# Designing a minibinder for a bacterial DinB-like protein

The target is a DinB-like domain-containing protein from bacteria.

Target sequence: MGAGFHVNDADRALLRQLRTLLLHLHKTLIDWQREEYELDHGTLQTTHLLQVIFNDEAFAWLRSMSGLIVRIDEALETRGQAPHKGGPYDAKGGPYEEPSIAPLVAQARELASPAAGSVYAERYHAALQELPEAVLAHRDLVTLLKLHNPPASA

Starting binder sequence: MALDPEEQEFWELIIEYWRAYFRLQRLSGADGFFPFRDGGDPVAAVAAARAFLRRIYDRLDDVYDRIEARRAA

Here is the predicted structure of the unmutated complex.
């Protein structure tokens, strides 16, 4: 398994730290949304809980966080398999996107500081008002992202 | 505060479900990006991905039941 992808050790460490914080935040937010869902719809039986988490519109606002965690996992696992597929003509001439963690970090920043007016922003901020664990996870996430913030001024 | 190993397993399986779900979505809709050389049949690949999702779902259901039974005892 070649490791010749351009993700350096610092980038790998960042992705692992992001994953850990996002998993914790994701769990906290899903548990909170479940509790609110059950107030409105009655206690969920075990066999229905998973259907609701994965498919119900009440949980749709969390799916971009779920997707980011998956993309981080794929980046950590597939960084060694980004080489060409053995064809002498692959990746020639077209705009080749360089492998980079920057889009993942940018998505994490967006989720941690969401634009006002979205359902995600409203739900995320409401969770921070109600859940001390969410506040702590959020602060850890923001701190990590500030340490890797690109220069903003010039 | 102590993380229960079964709770850890449950939340890792939640992520594995989404990973399989997004893979299935890519196989079903806009699948020109990852051509299948071995076994080469997109219909079979979709069916296998669905079966895998079902197995993850069943595993999640089982782990969650054990977690709830332990908390109720």

Every structure and binding outcome here is a computed prediction, not a measurement.

## Mutant 1

Q: How does the R19Y, F22M, Y64F binder stack up against the starting design on predicted binding?

A: Behind it. In the binder's first helix, R19 forms a salt bridge with target E77, and both R19 and F22 rest on target V70. In its second helix, Y64 meets target T46 and L49. Tyrosine cannot replace arginine's charge, which may matter, but the mutant has no reliable pose to inspect.

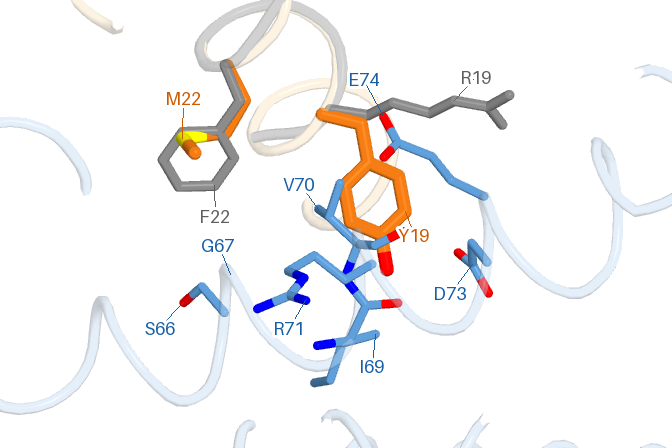
R19Y and F22M overlaid on the starting pose near target G67, V70 and E74, with old side chains gray, new ones orange and target residues blue. The close-ups each come from a single predicted structure, whose polar contacts are dashed; a bond that most other predictions lack is treated as absent in the text.

## Mutant 2

Q: Is the predicted effect of E12D, Y17N and D65E on affinity enhancing, neutral or detrimental?

A: Strongly detrimental. Binder E12 pairs with the target's R19, Y17 lies against target F54, and D65 hydrogen-bonds to target T46. Both acid swaps keep the charge but alter its reach, while asparagine removes an aromatic ring. Any of these could explain why the modelled placement becomes uncertain.

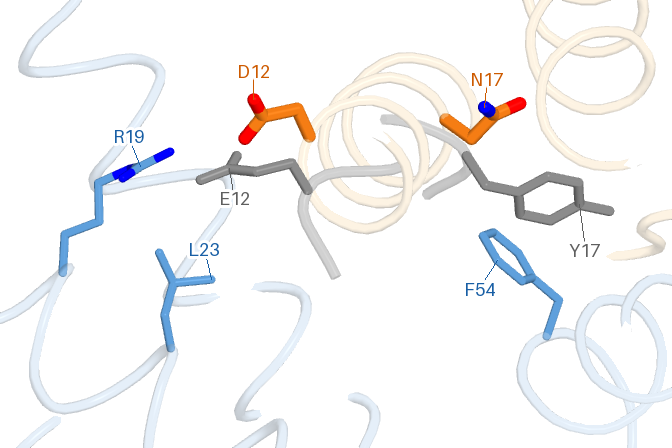
E12D and Y17N near target R19, L23 and F54.

## Mutant 3

Q: Are I15F, F22L and Y64L expected to let the binder engage the target more strongly?

A: No, far less strongly, and no dependable complex emerges. Binder I15 originally fits against target L23 and I69, where a phenyl ring may be too bulky. The leucines also reshape the side chains facing target V70 and L49, so the cause stays open.

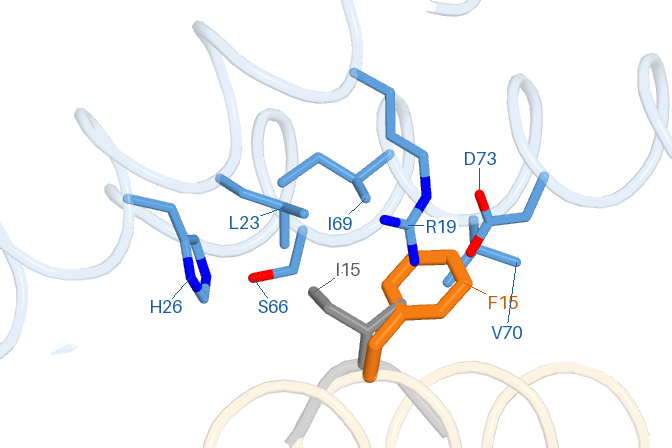
I15F superimposed on the starting pose near target L23, I69 and V70.

## Mutant 4

Q: Does combining P35F, Y57R and L60G improve predicted binding, or is it a liability?

A: It's a liability. Binder P35 is a loop residue with no stable target contact. Y57 hydrogen-bonds to the backbone of target T47 and covers L50, while binder L60 touches target L50 and F54. Arginine and glycine plausibly strip hydrophobic cover from this patch, though the new arrangement is unresolved.

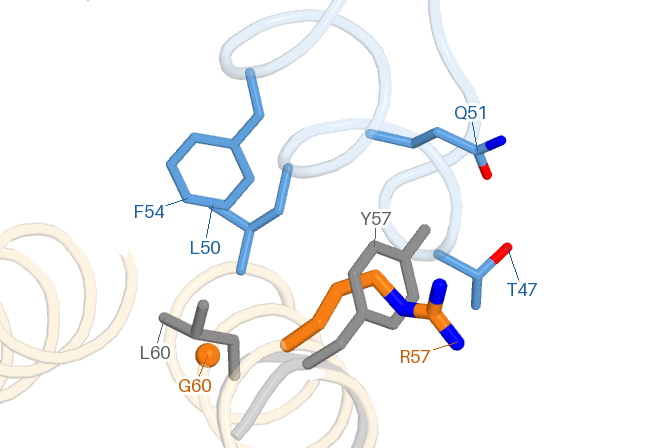
Y57R and L60G near target T47, L50 and F54.

## Mutant 5

Q: What do R19L, D61G and Y64D do to the binder's predicted affinity?

A: They lower it, leaving the docking in doubt. Leucine cannot keep binder R19's salt bridge to target E77, and aspartate puts a charge where Y64 meets target T46 and L49. Binder D61 only grazes the target, but glycine there could loosen the second helix.

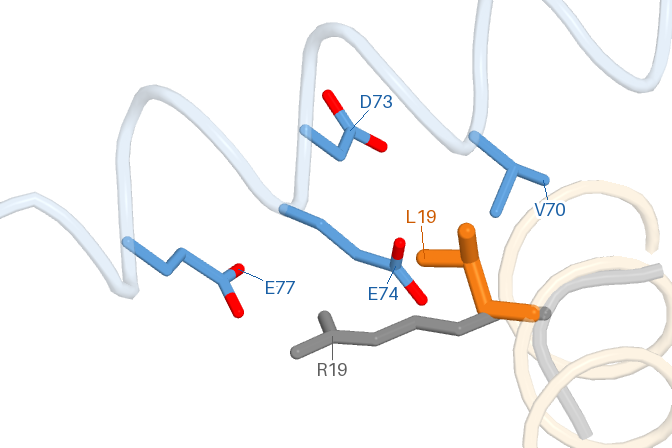
R19L laid over the starting pose near target V70, E74 and E77.

## Mutant 6

Q: Where does the W18F, R26E, F36D mutant stand against the starting design on predicted binding?

A: Ahead of it, so all three substitutions carry forward into the current lead. Binder F18 keeps tryptophan's contacts with target F54, R63 and S66, suggesting that a single ring is enough. Binder position 26 gives up its salt bridge to target E74, and loop position 36 has no lasting contact before or after. Binder M1 newly touches target H24. These contacts don't clearly explain the gain.

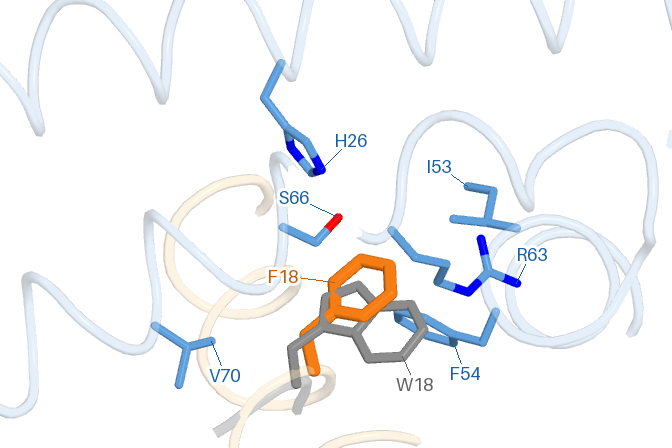
W18F near target F54, R63 and S66.

## Mutant 7

Q: How should the predicted effect of L3M, F18H and R19H be classified: enhancing, neutral or detrimental?

A: Detrimental, by a wide margin. In the current lead, binder L3 touches target K27, F18 sits against target F54, and R19 bridges to both target E74 and E77. Histidine is more polar than phenylalanine, and shorter than arginine and mostly uncharged. It may suit neither site, but no trustworthy pose confirms this.

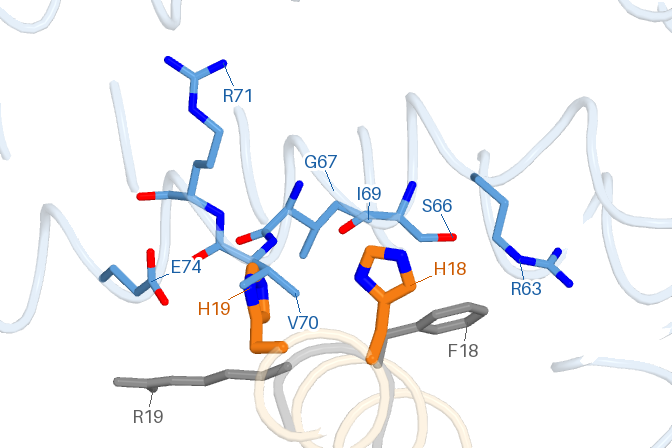
F18H and R19H overlaid on the current lead's pose near target S66, V70 and E74.

## Mutant 8

Q: Will F10W give the binder a stronger predicted hold on the target?

A: No, a much weaker one. Binder F10, in the first helix, rests on target L50. With tryptophan there, the binder no longer docks convincingly. This is the only substitution, so the likely lesson is that the larger ring system fits poorly.

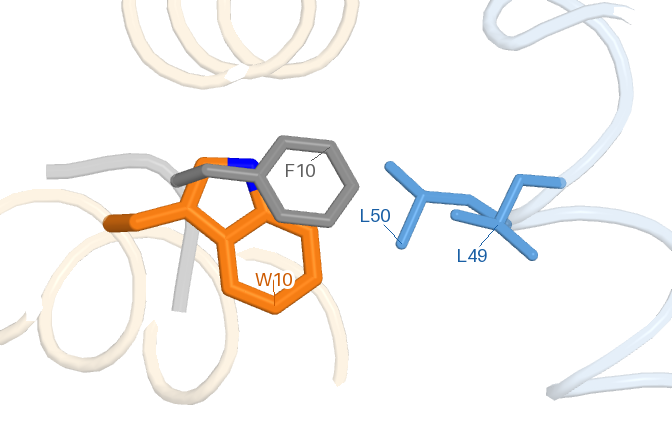
F10W beside target L49 and L50.

## Mutant 9

Q: Do E12M, I14M and F22L help modelled binding, or are they a liability?

A: They are a serious liability. Methionine removes the charge that pairs binder E12 with target R19, and replaces branched I14 with a more flexible chain at target F54. F22L alters the side chain over target G67 and V70. Without a credible pose, their effects cannot be separated.

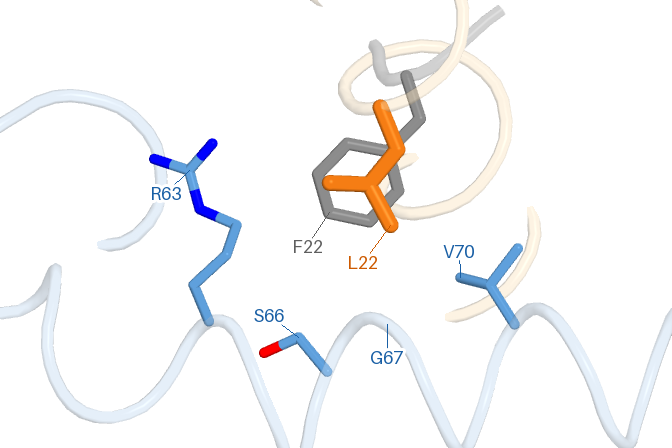
F22L near target G67 and V70.

## Mutant 10

Q: What happens to predicted affinity with W11D, Y57M and L60Y?

A: It falls sharply, and the binder's position becomes unclear. Aspartate cannot supply the broad surface that binder W11 lays on target K27 and I30. Methionine lacks Y57's hydroxyl for bonding to the target T47 backbone, and tyrosine at binder position 60 may crowd target L50 and F54.

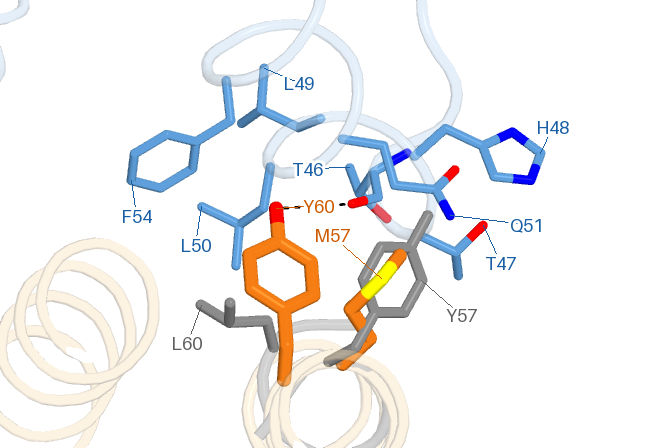
Y57M and L60Y near target T47, L50 and F54.

## Mutant 11

Q: How does the M1G, F22G, Y57L mutant compare with the current lead on predicted binding?

A: It is far behind. The glycines remove binder side chains that touch target H24 (M1) and target G67 and V70 (F22). Leucine at 57 stays hydrophobic but cannot hydrogen-bond to target T47 through its side chain. That is one possible cause, although the complex is too uncertain to single out any substitution.

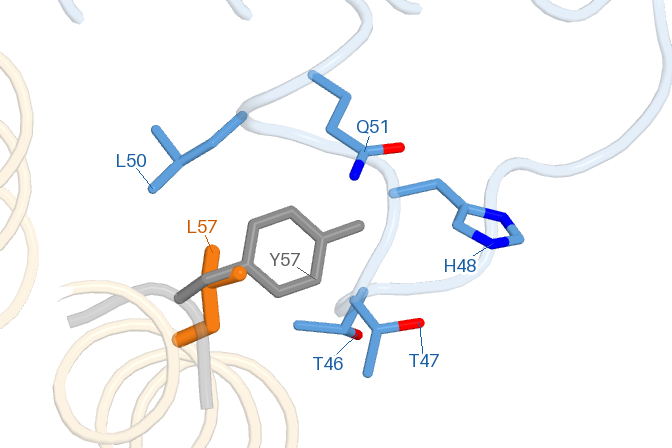
Y57L near target T47, L50 and Q51.

## Mutant 12

Q: Are M1I, Y17W and Y57R enhancing, neutral or detrimental for computed affinity?

A: Heavily detrimental. Binder I1 keeps target H24 and adds A137, W17 still meets target F54, and binder L3 and W11 pick up target H24 and L23, respectively. However, binder R57 only brushes target T47 and L50, losing tyrosine's hydrogen bond and close packing. That loss probably outweighs the additions.

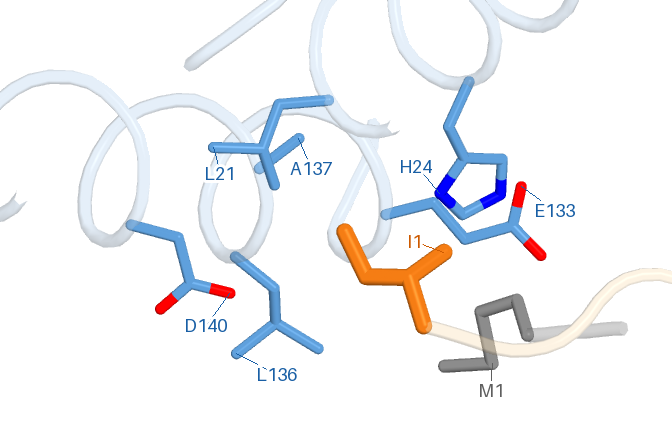
M1I near target H24 and A137.

## Mutant 13

Q: Should L3M, W11F and D61I make the binder engage more strongly in the prediction?

A: Yes, and this mutant becomes the current lead. Binder M3 reaches target H24 as well as K27, and F11 preserves tryptophan's contacts with target K27 and I30. Where D61 scarcely reached the target, isoleucine now sits against its T46 and T47. Binder E12 also gains target L23. Fuller nonpolar packing is a reasonable explanation, with the credit belonging to the set.

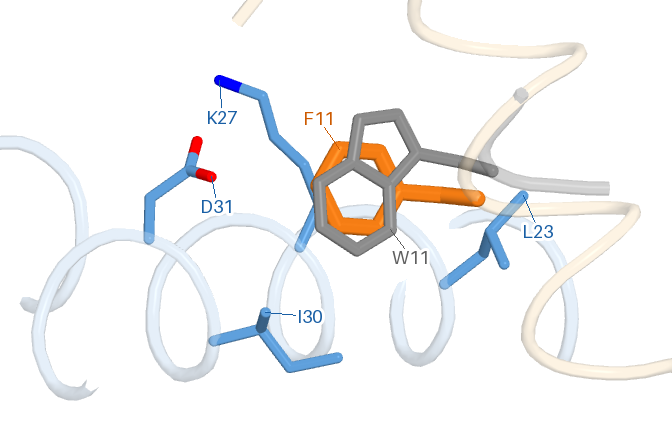
W11F near target K27 and I30.

## Mutant 14

Q: Does F18L improve predicted binding, or is it a liability?

A: It's a major liability. Binder F18 lies against target F54, R63 and S66, and leucine leaves the complex without a well-defined pose. Since tryptophan and phenylalanine both make these contacts, the site seems to need a broad, flat ring rather than hydrophobicity alone.

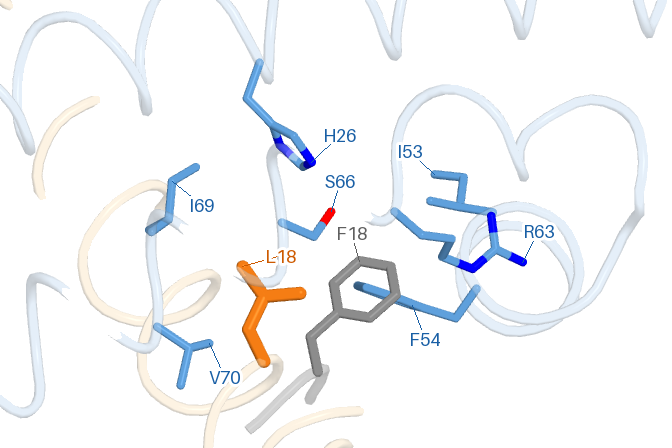
F18L near target F54, R63 and S66.

## Mutant 15

Q: What does F22G do to the binder's expected affinity?

A: It raises it, and G22 joins the current lead. Binder F22 covers target G67 and V70, whereas glycine makes no persistent contact, so the contacts don't account for the gain. Perhaps removing bulk lets the helix settle better. The result also suggests that mutant 11 suffered from its other substitutions, though its background differed.

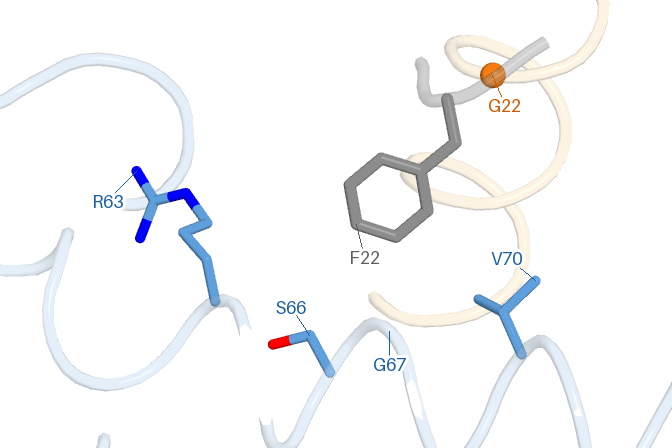
F22G near target G67 and V70.

## Mutant 16

Q: How does the Y17I, E26R, Y57K mutant stack up against the current lead on predicted binding?

A: Behind it. Binder I17 still touches target F54, R26 restores the salt bridge to target E74, and M1 regains target H24. But K57 loses tyrosine's hydrogen bond to target T47 and its packing with L50 and F54. As in mutant 12, disengaging position 57 looks costlier than the gains elsewhere can offset.

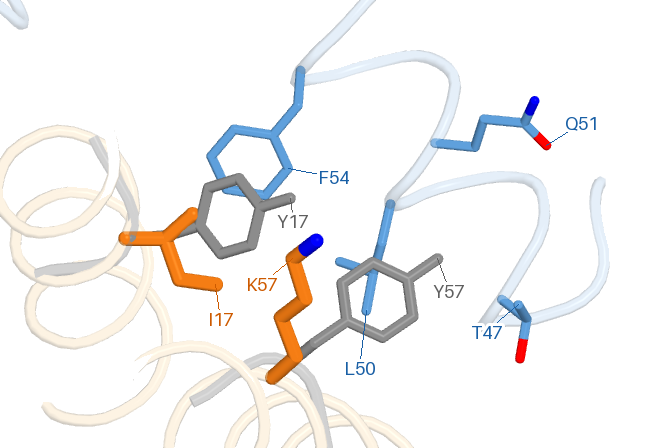
Y57K and Y17I near target T47, L50 and F54.

## Mutant 17

Q: Is the modelled effect of F10Y, I15N and R19N on affinity enhancing, neutral or detrimental?

A: Severely detrimental, with no clear binding mode. Binder F10 gains a hydroxyl near target L50, and I15 turns polar against target I69 and V70. Asparagine at binder position 19 has no charge for target E74 and E77. Each is a plausible mismatch.

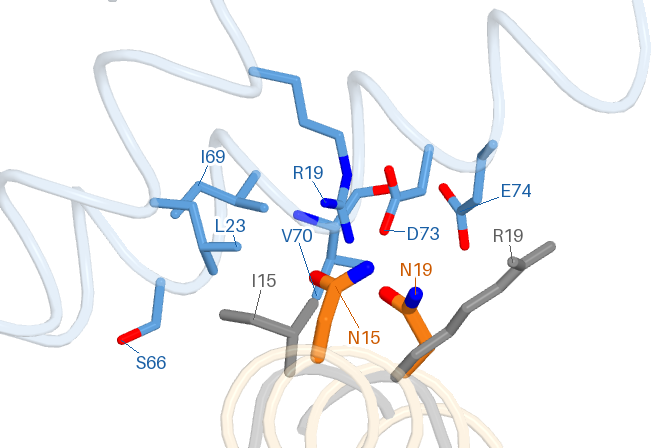
I15N and R19N placed on the current lead's pose near target I69, V70 and E74.

## Mutant 18

Q: Is R19L alone predicted to let the binder engage the target more strongly?

A: No, less strongly. Binder L19 keeps arginine's packing against target V70 and E74 but loses the salt bridges to E74 and E77. This points to the positive charge as the missing ingredient, consistent with the earlier mutants carrying tyrosine, leucine, histidine or asparagine here.

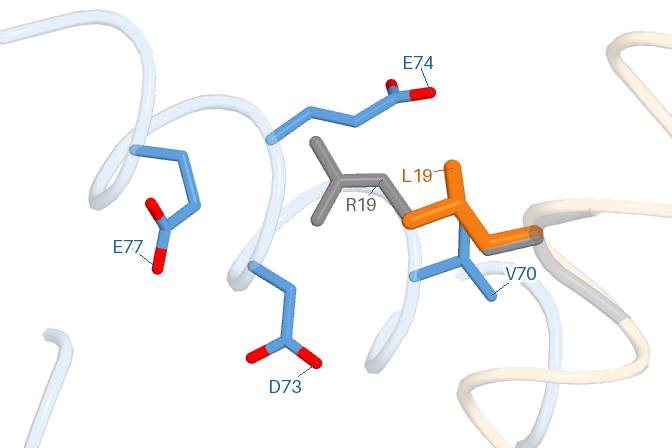
R19L near target V70, E74 and E77.

## What this target wants from a binder

The best design overall is mutant 15, which carries L3M, W11F, W18F, F22G, R26E, F36D and D61I. It is predicted to bind far better than the starting design, with a confidently modelled interface.

Final binder sequence: MAMDPEEQEFFELIIEYFRAYGRLQELSGADGFFPDRDGGDPVAAVAAARAFLRRIYDRLIDVYDRIEARRAA

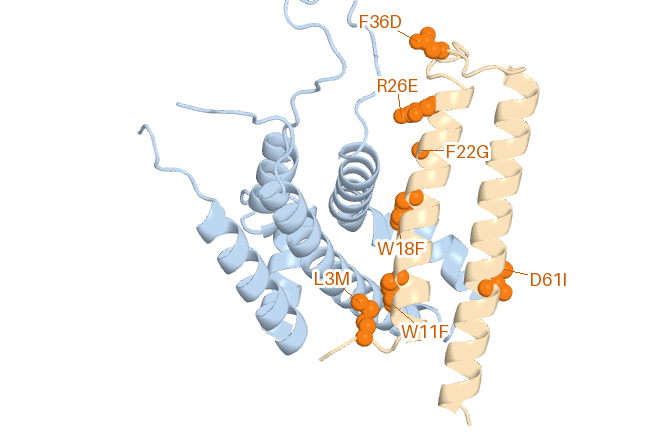
The final complex, with the target pale blue, the binder pale orange and side chains that differ from the start shown as orange spheres.

The predictions favor hydrophobic cover over target L50 and F54, supplied by binder F10, I14, Y17, F18, Y57 and L60. Single substitutions give the clearest guidance for the binder: phenylalanine rather than tryptophan at 10, an aromatic ring rather than leucine at 18, glycine over phenylalanine at 22, and arginine at 19 to pair with target E74 and E77.

Tyrosine appears preferred at binder position 57, where it combines packing with a hydrogen bond to the target T47 backbone. Every mutant replacing it has weaker predicted binding, though each also carries other substitutions.

The remaining support comes only from grouped changes and modelled contacts. These favor nonpolar binder residues at 3 and 11 near target K27, at 15 against target I69 and V70, and at 61 against target T46 and T47. Around them, binder E12 pairs with target R19, while Y64 and D65 hydrogen-bond to target R34 and T46, respectively.

The predictions argue against putting charged or small polar side chains into the hydrophobic contacts, removing the charge at binder position 19, or assuming that a bigger side chain or an extra contact always helps.